# Nanobody mutants against a bacterial HK97 gp10 family phage protein

Target, the HK97 gp10 family phage protein: MIGINFDTLLRTEVFISRISSALGDFRRLFTDYLAPFAYAEIDDIFETEGRGSWAAVDPIYAARKAVSHPGKGILEREGTYRNAATHPNHPGSLVEVSQTELVLGVRGTYFESTFGANYPGLHEAGNDDQNLSARPVYELIAAGERFEQRMGQLGEKWSREEIRKITPSR

Starting nanobody (the binder, numbered sequentially along its chain): EVQLVESGGGLVQPGGSLTLSCAASGFTFSTNMMAWYRQAPGKKRELVAYILNYGNTFYMKSVKGRFTISRDNAKNSVYLQMNSLRAEDTAVYYCAAFELFDVDLYWGQGTLVTVSS

In silico complex, binder last:
């Protein structure tokens, strides 16, 4: 129906079942209200290191990247990921808006070309062969909180405001 | 009771500068995302810029490079520095707060910016 899709190569969909579909075109809701709210949630997850849930990055792994890939170590990869995931104009950002769907994420191909790997995918899922623990971003948004309910409440408030603009209170 | 009070609007010539301010009260400012919207005569309200809790910013394409949003959590205030103003920037500018934990959206009453020769 109406929803948000998070895409880092592993698609995660959140349906917003509380928003009435009566208006038919939700592009301004998505671009002006829901995307900013989702970016704030993503940025909070990075700032709080997964709301306290992320394992520390293995120091040996971090040191290897700093040596083998000068200027493309873990700090640069993490900062680039956070920027791409929270800035819709970043070249690594994925933002697609239709009448009934918002897609937010990052372009795995940008990270492949920039760092030689899909770092956001490794961040989300981890990699046992590289001794890299999972540090999810989008799984935490979709699964751990009432994200659908919160987005639905925001969409309902937006819808009431849109109706008030075309129905003067006088 | 949540209040957002905008100020700093006025008449300015094309190419001029203006700083809008929004003073907030009645909620925990440091946990809110703050935004500026504008509504030109006969148009729908549109997002201009926002600033996330931890300082990350966004600008609509037509204002990027000319406008700067900032926040001062100690003063519970958000600002919009507007440079190189154009006639199409004429609008009522609204401060908005997104309360992430309670999913509330609050609006100020707006401040008028007119860009005219």

All structures and changes in binding described here are computational predictions, not experimental observations.

## The CDR loops along the target surface

According to the prediction, T31D and N56D together made the binder worse at holding the target than the starting design, which served as the baseline. Binder T31 had no consistent partner, whereas N56 had hydrogen-bonded to target T86 and H87. This made position 56 the likelier cause, but the mutant could not be placed reliably, and the two effects were not separated.

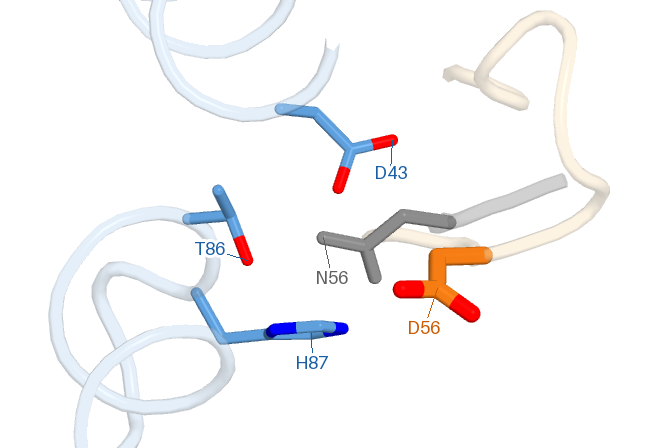
N56D near target D43, T86 and H87, with the old side chain in gray, the new one in orange and target residues in blue. Throughout, dashed lines are the polar contacts of just the one model drawn; the text counts only contacts that most of the models share.

For the L100Q mutant, predicted affinity stayed about level with the baseline. Glutamine in CDR3 lost the leucine's contact with target A40 but still lay against F37. The hydrogen bond to target R150 also survived, being made by the backbone. Leucine was retained.

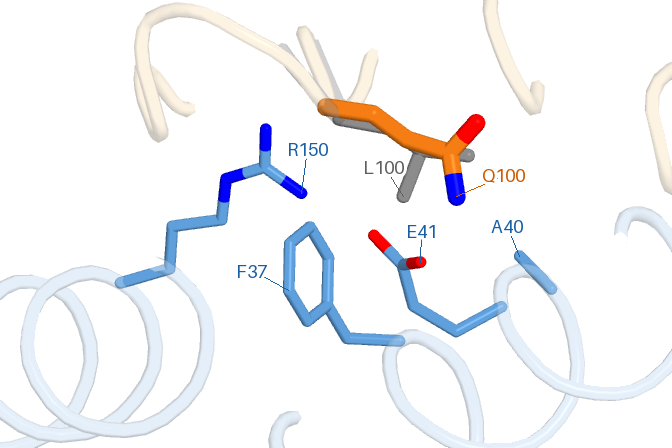
L100Q near target F37, A40 and R150.

With Y54N and L105K in place, modelled binding was weaker than for the baseline. Binder Y54 had touched target D44 and E47, and binder L105 had rested on target Y33 and L154. Lysine may have been costly in that nonpolar site, but no dependable structure emerged, and either change could have been responsible.

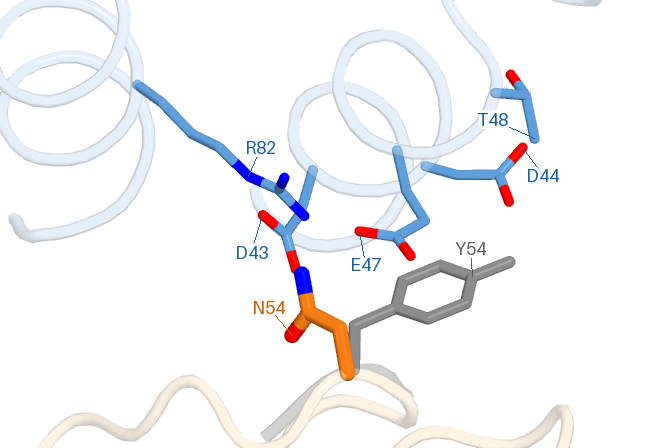
Y54N laid onto the baseline pose, near target D43, D44 and E47.

Y54G was predicted to make the binder far better at holding the target. The tyrosine had hydrogen-bonded to target D44 and leaned on D44 and E47; glycine instead bonded to target D43 through its backbone. Elsewhere, binder K44 gained a salt bridge to target E162 and binder M33 reached target F37, while CDR3 gave up some packing. Removing the bulky ring probably let the nanobody settle differently against the helix. This mutant became the baseline.

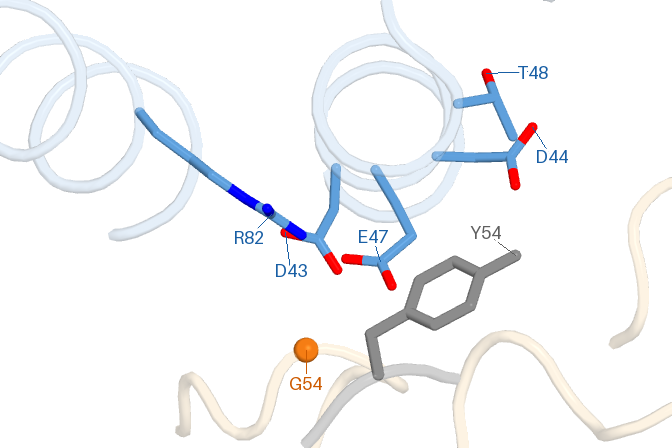
Y54G near target D43, D44 and E47.

## The helical face around target A40

For the L52S mutant, computed affinity fell far below the baseline. Leucine in CDR2 had fitted against target Y39, A40 and D43. The mutant's position was uncertain, but a small, polar serine presumably could not cover the same surface.

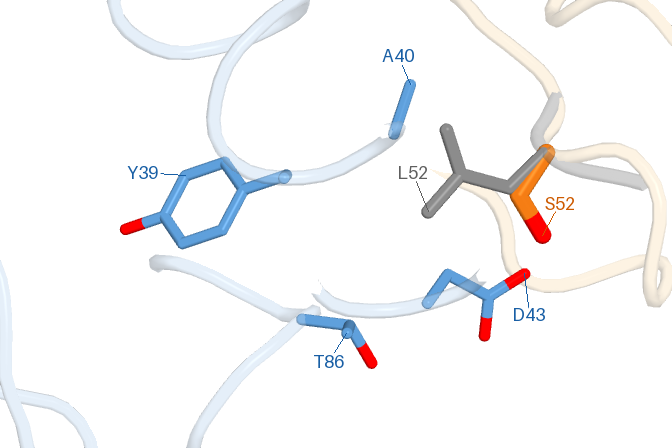
L52S laid onto the baseline pose, near target Y39, A40 and D43.

With L52S and N56D combined, predicted binding was much weaker than for the baseline, and no trustworthy pose was found. Besides the leucine, the binder lost an asparagine that had hydrogen-bonded to target N83 and T86. Since L52S was already damaging alone, the pair revealed little about N56D.

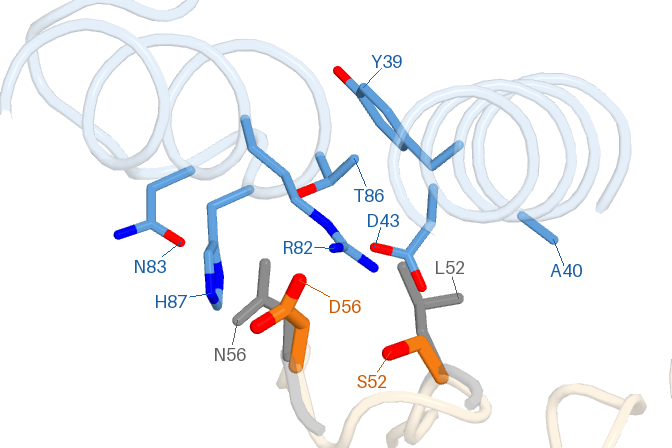
L52S and N56D laid onto the baseline pose, near target A40, D43, N83 and T86.

According to the prediction, M33K made the binder far worse at holding the target. Methionine in CDR1 had covered target P36 and F37. Lysine is similarly long and flexible, but this nonpolar patch probably could not compensate for burying its charge. The modelled complex was too uncertain to confirm this.

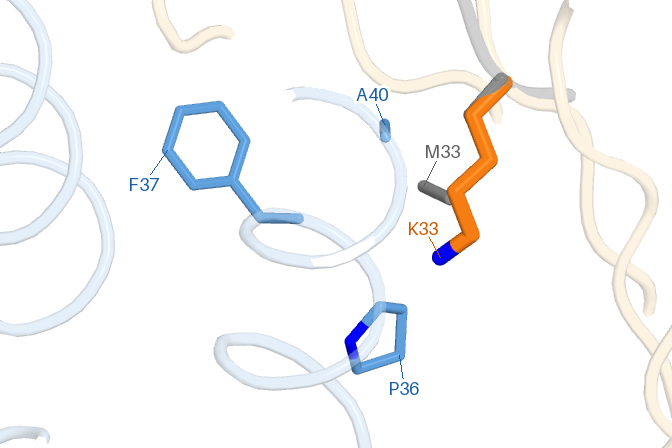
M33K near target P36, F37 and A40.

For the L52I mutant, predicted affinity dropped steeply from the baseline. Isoleucine still touched target D43 and reached T86, but left Y39 and A40. Binder M33 also lost target F37, and CDR3 contacts shifted. Because the isomers match in size and are both nonpolar, the result suggested that shape mattered here: isoleucine branches closer to the backbone.

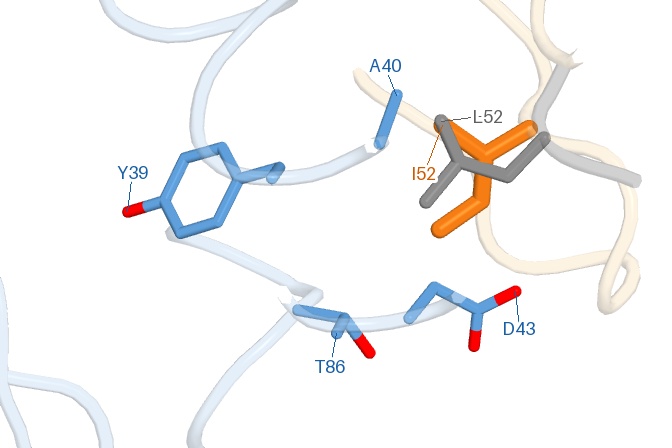
L52I near target Y39, A40, D43 and T86.

## Around the target's acidic patch

With L100V in place, computed binding was far weaker than for the baseline. Leucine, which now lay against target E41 and D44, gave way to a valine that kept D44 and the backbone bond to target R150 but missed E41. Binder F98 also lost target A40 and R150. The shorter, branched side chain may have unsettled the seating of CDR3.

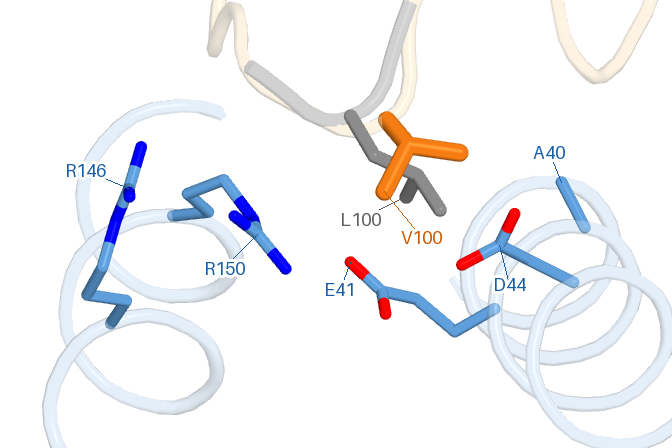
L100V near target E41, D44 and R150.

N56D alone was predicted to make the binder much worse at holding the target. Asparagine had bonded to target N83 and T86 and rested on H87, whereas the mutant had no well-defined placement. Aspartate has nearly the same shape, so its negative charge, close to target D43, was the likely difficulty.

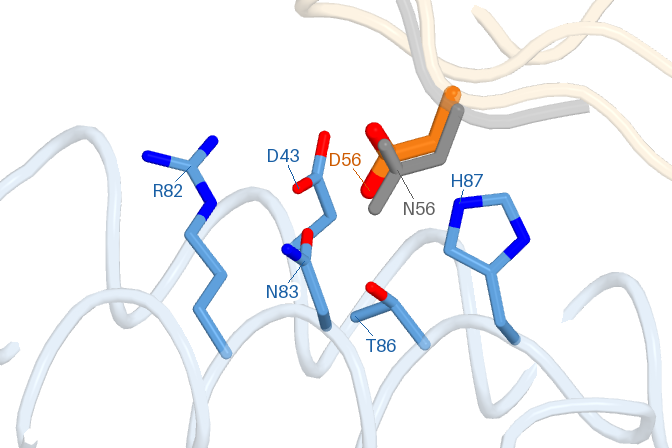
N56D laid onto the baseline pose, near target D43, N83, T86 and H87.

For the mutant carrying L100N and L105K, expected affinity fell far below the baseline. Binder L100 had contacted target E41 and D44, and binder L105 had touched target F37. Replacing both leucines with polar residues plausibly disrupted CDR3 packing, although the new contacts were undetermined and neither change could be blamed individually.

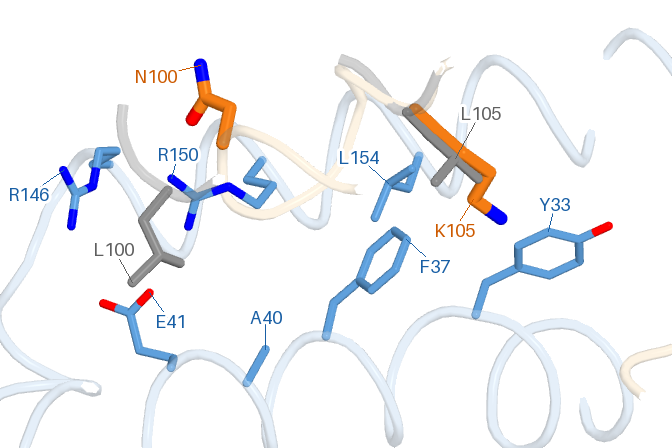
L100N and L105K laid onto the baseline pose, near target Y33, F37, E41 and R150.

With N53R in place, predicted binding was stronger than for the baseline. Asparagine had only grazed target D43; the longer arginine extended along target D44 and E47 and formed a salt bridge with D44. Binder M33 and L100 also gained contact with target A40, while binder F98 lost it. A positive charge with sufficient reach appeared to suit this acidic surface, and N53R joined Y54G in the baseline.

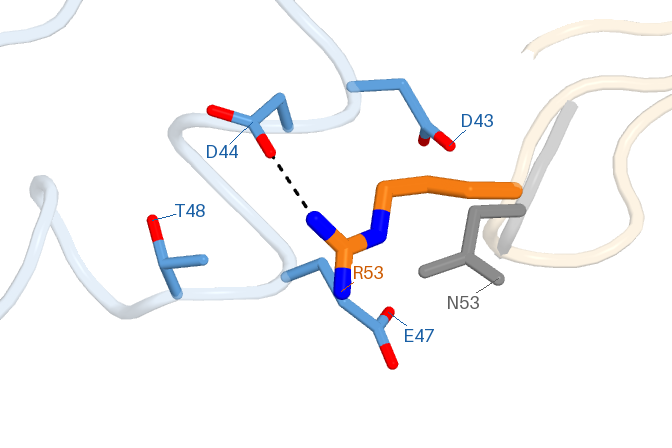
N53R near target D43, D44 and E47.

According to the prediction, L52N left the binder far worse at holding the target. Leucine had spanned target Y39, A40, D43 and T86, while asparagine engaged only D43. It made a hydrogen bond there, but backbone bonds from binder G54 to target D43 and from binder L47 to target D32 disappeared. The added polar contact apparently could not repay these losses.

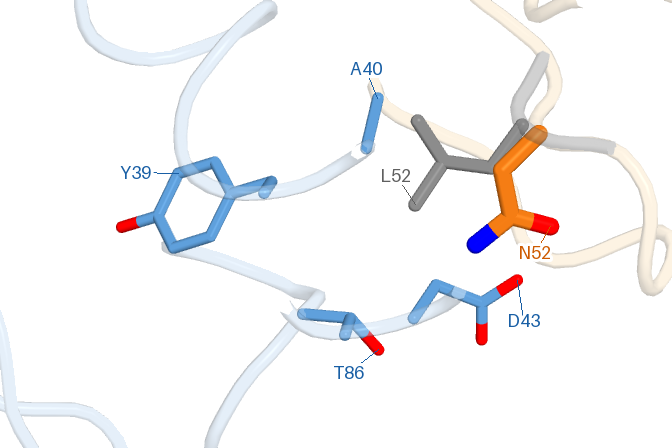
L52N near target Y39, A40, D43 and T86.

## CDR3 and the target's H87–P88 loop

For the E99D mutant, computed affinity stayed roughly level with the baseline. Both acidic side chains merely brushed target F37, so shortening this one probably disturbed little. The change was not carried forward.

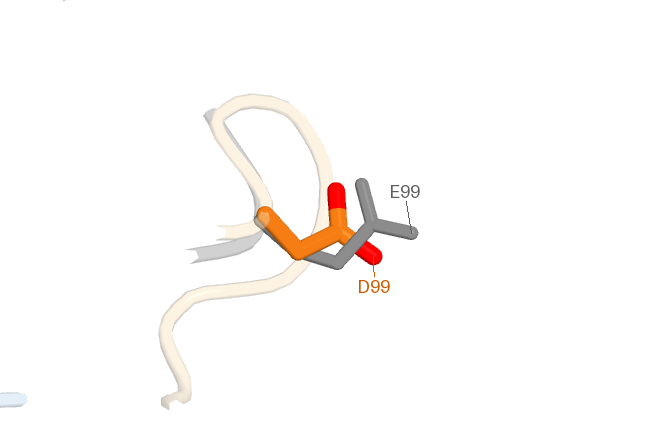
E99D, with no target residue close enough to be drawn.

With N56A in place, modelled binding was about the same as for the baseline, which was retained. Alanine only skimmed target T86 and H87, giving up the hydrogen bonds to target N83 and T86, and binder T57 lost its backbone bond to target H87. These bonds therefore seemed dispensable, supporting the inference that aspartate had been penalized for its charge.

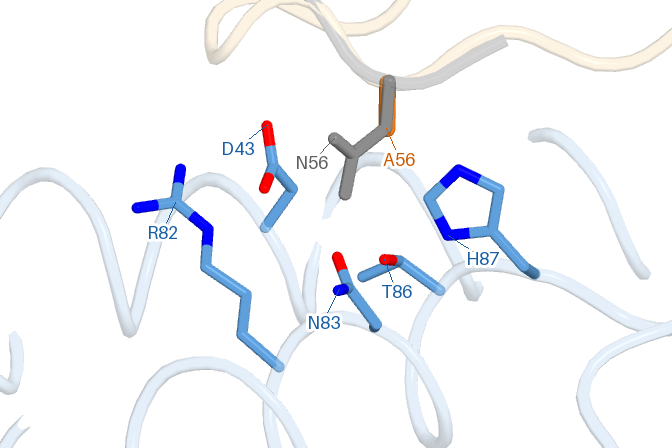
N56A near target N83, T86 and H87.

L52K and F58Q together were predicted to make the binder far worse at holding the target. They replaced the leucine seated around target A40 and the aromatic ring resting on target P88, and no credible arrangement resulted. The loss fitted the sensitivity of binder position 52, leaving the contribution of F58Q unknown.

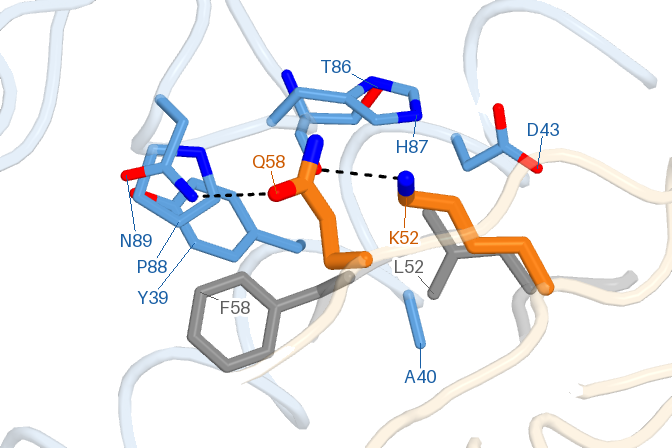
L52K and F58Q near target A40, D43, H87 and P88.

For the mutant combining N56Y and D102Y, predicted affinity rose above the baseline. Binder Y56 exchanged the asparagine's hydrogen bonds for packing against target H87 and P88, whose rings make good partners for an aromatic side chain. Binder position 102, previously without a stable partner, lightly touched target R150, and the binder's L100 backbone gained a bond to target R146. The contacts pointed toward Y56, but neither change was tested alone. Both entered the baseline.

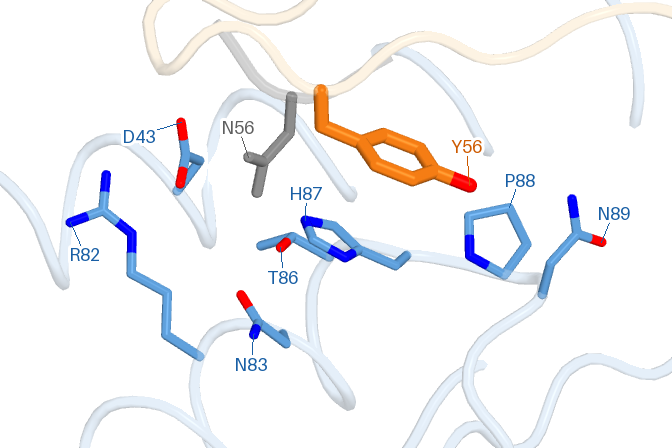
N56Y near target T86, H87 and P88.

With L100K and F101Q in place, computed binding was weaker than for the baseline. Lysine formed a salt bridge with target D44 but lost the leucine's packing across A40, E41 and D44. Binder F101 had lain against target R146, with backbone bonds to R146 and R150, whereas glutamine scarcely reached R150. The new charge pair apparently did not offset the combined losses.

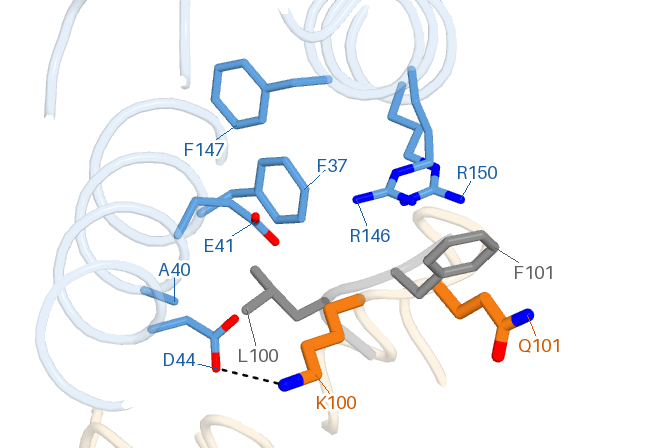
L100K and F101Q near target A40, D44, R146 and R150.

## The whole interface

The best design carried N53R, Y54G, N56Y and D102Y. It was predicted to bind far better than the start, with moderate confidence in its modelled interface.

Final sequence: EVQLVESGGGLVQPGGSLTLSCAASGFTFSTNMMAWYRQAPGKKRELVAYILRGGYTFYMKSVKGRFTISRDNAKNSVYLQMNSLRAEDTAVYYCAAFELFYVDLYWGQGTLVTVSS

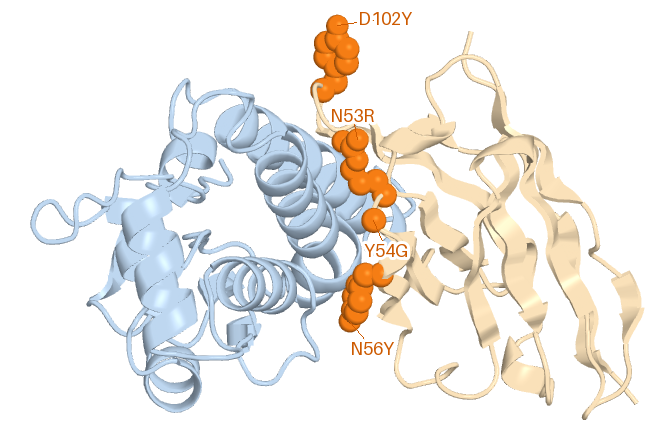
The final complex, with the target in pale blue, the binder in pale orange and side chains that differ from the start as orange spheres.

## What this target wants from a binder

In CDR2, the predictions favored leucine at 52 against target A40 and D43, arginine at 53 facing target D44 and E47, and glycine at 54. Aromatic rings at binder positions 56 and 58 covered the target's H87–P88 loop, although their individual contributions were not isolated.

Along the helices, the predictions favored nonpolar methionine at binder position 33 and a side chain with leucine's reach at 100, where glutamine was tolerated in the starting design. Binder F98, V103, L105 and W107 covered the hydrophobic surface around target Y33 and F37, and the backbone of binder F101 held target R146 and R150. Salt bridges, never varied directly, joined binder K44, E46 and D104 to target E162, R28 and K157, respectively.

The predictions disfavored lysine at binder position 33, aspartate at 56, valine at 100 and every replacement tried at 52, even isoleucine. Overall, they favored preserving closely fitted nonpolar packing and adding positive charge where it could reach the acidic patch without displacing that packing.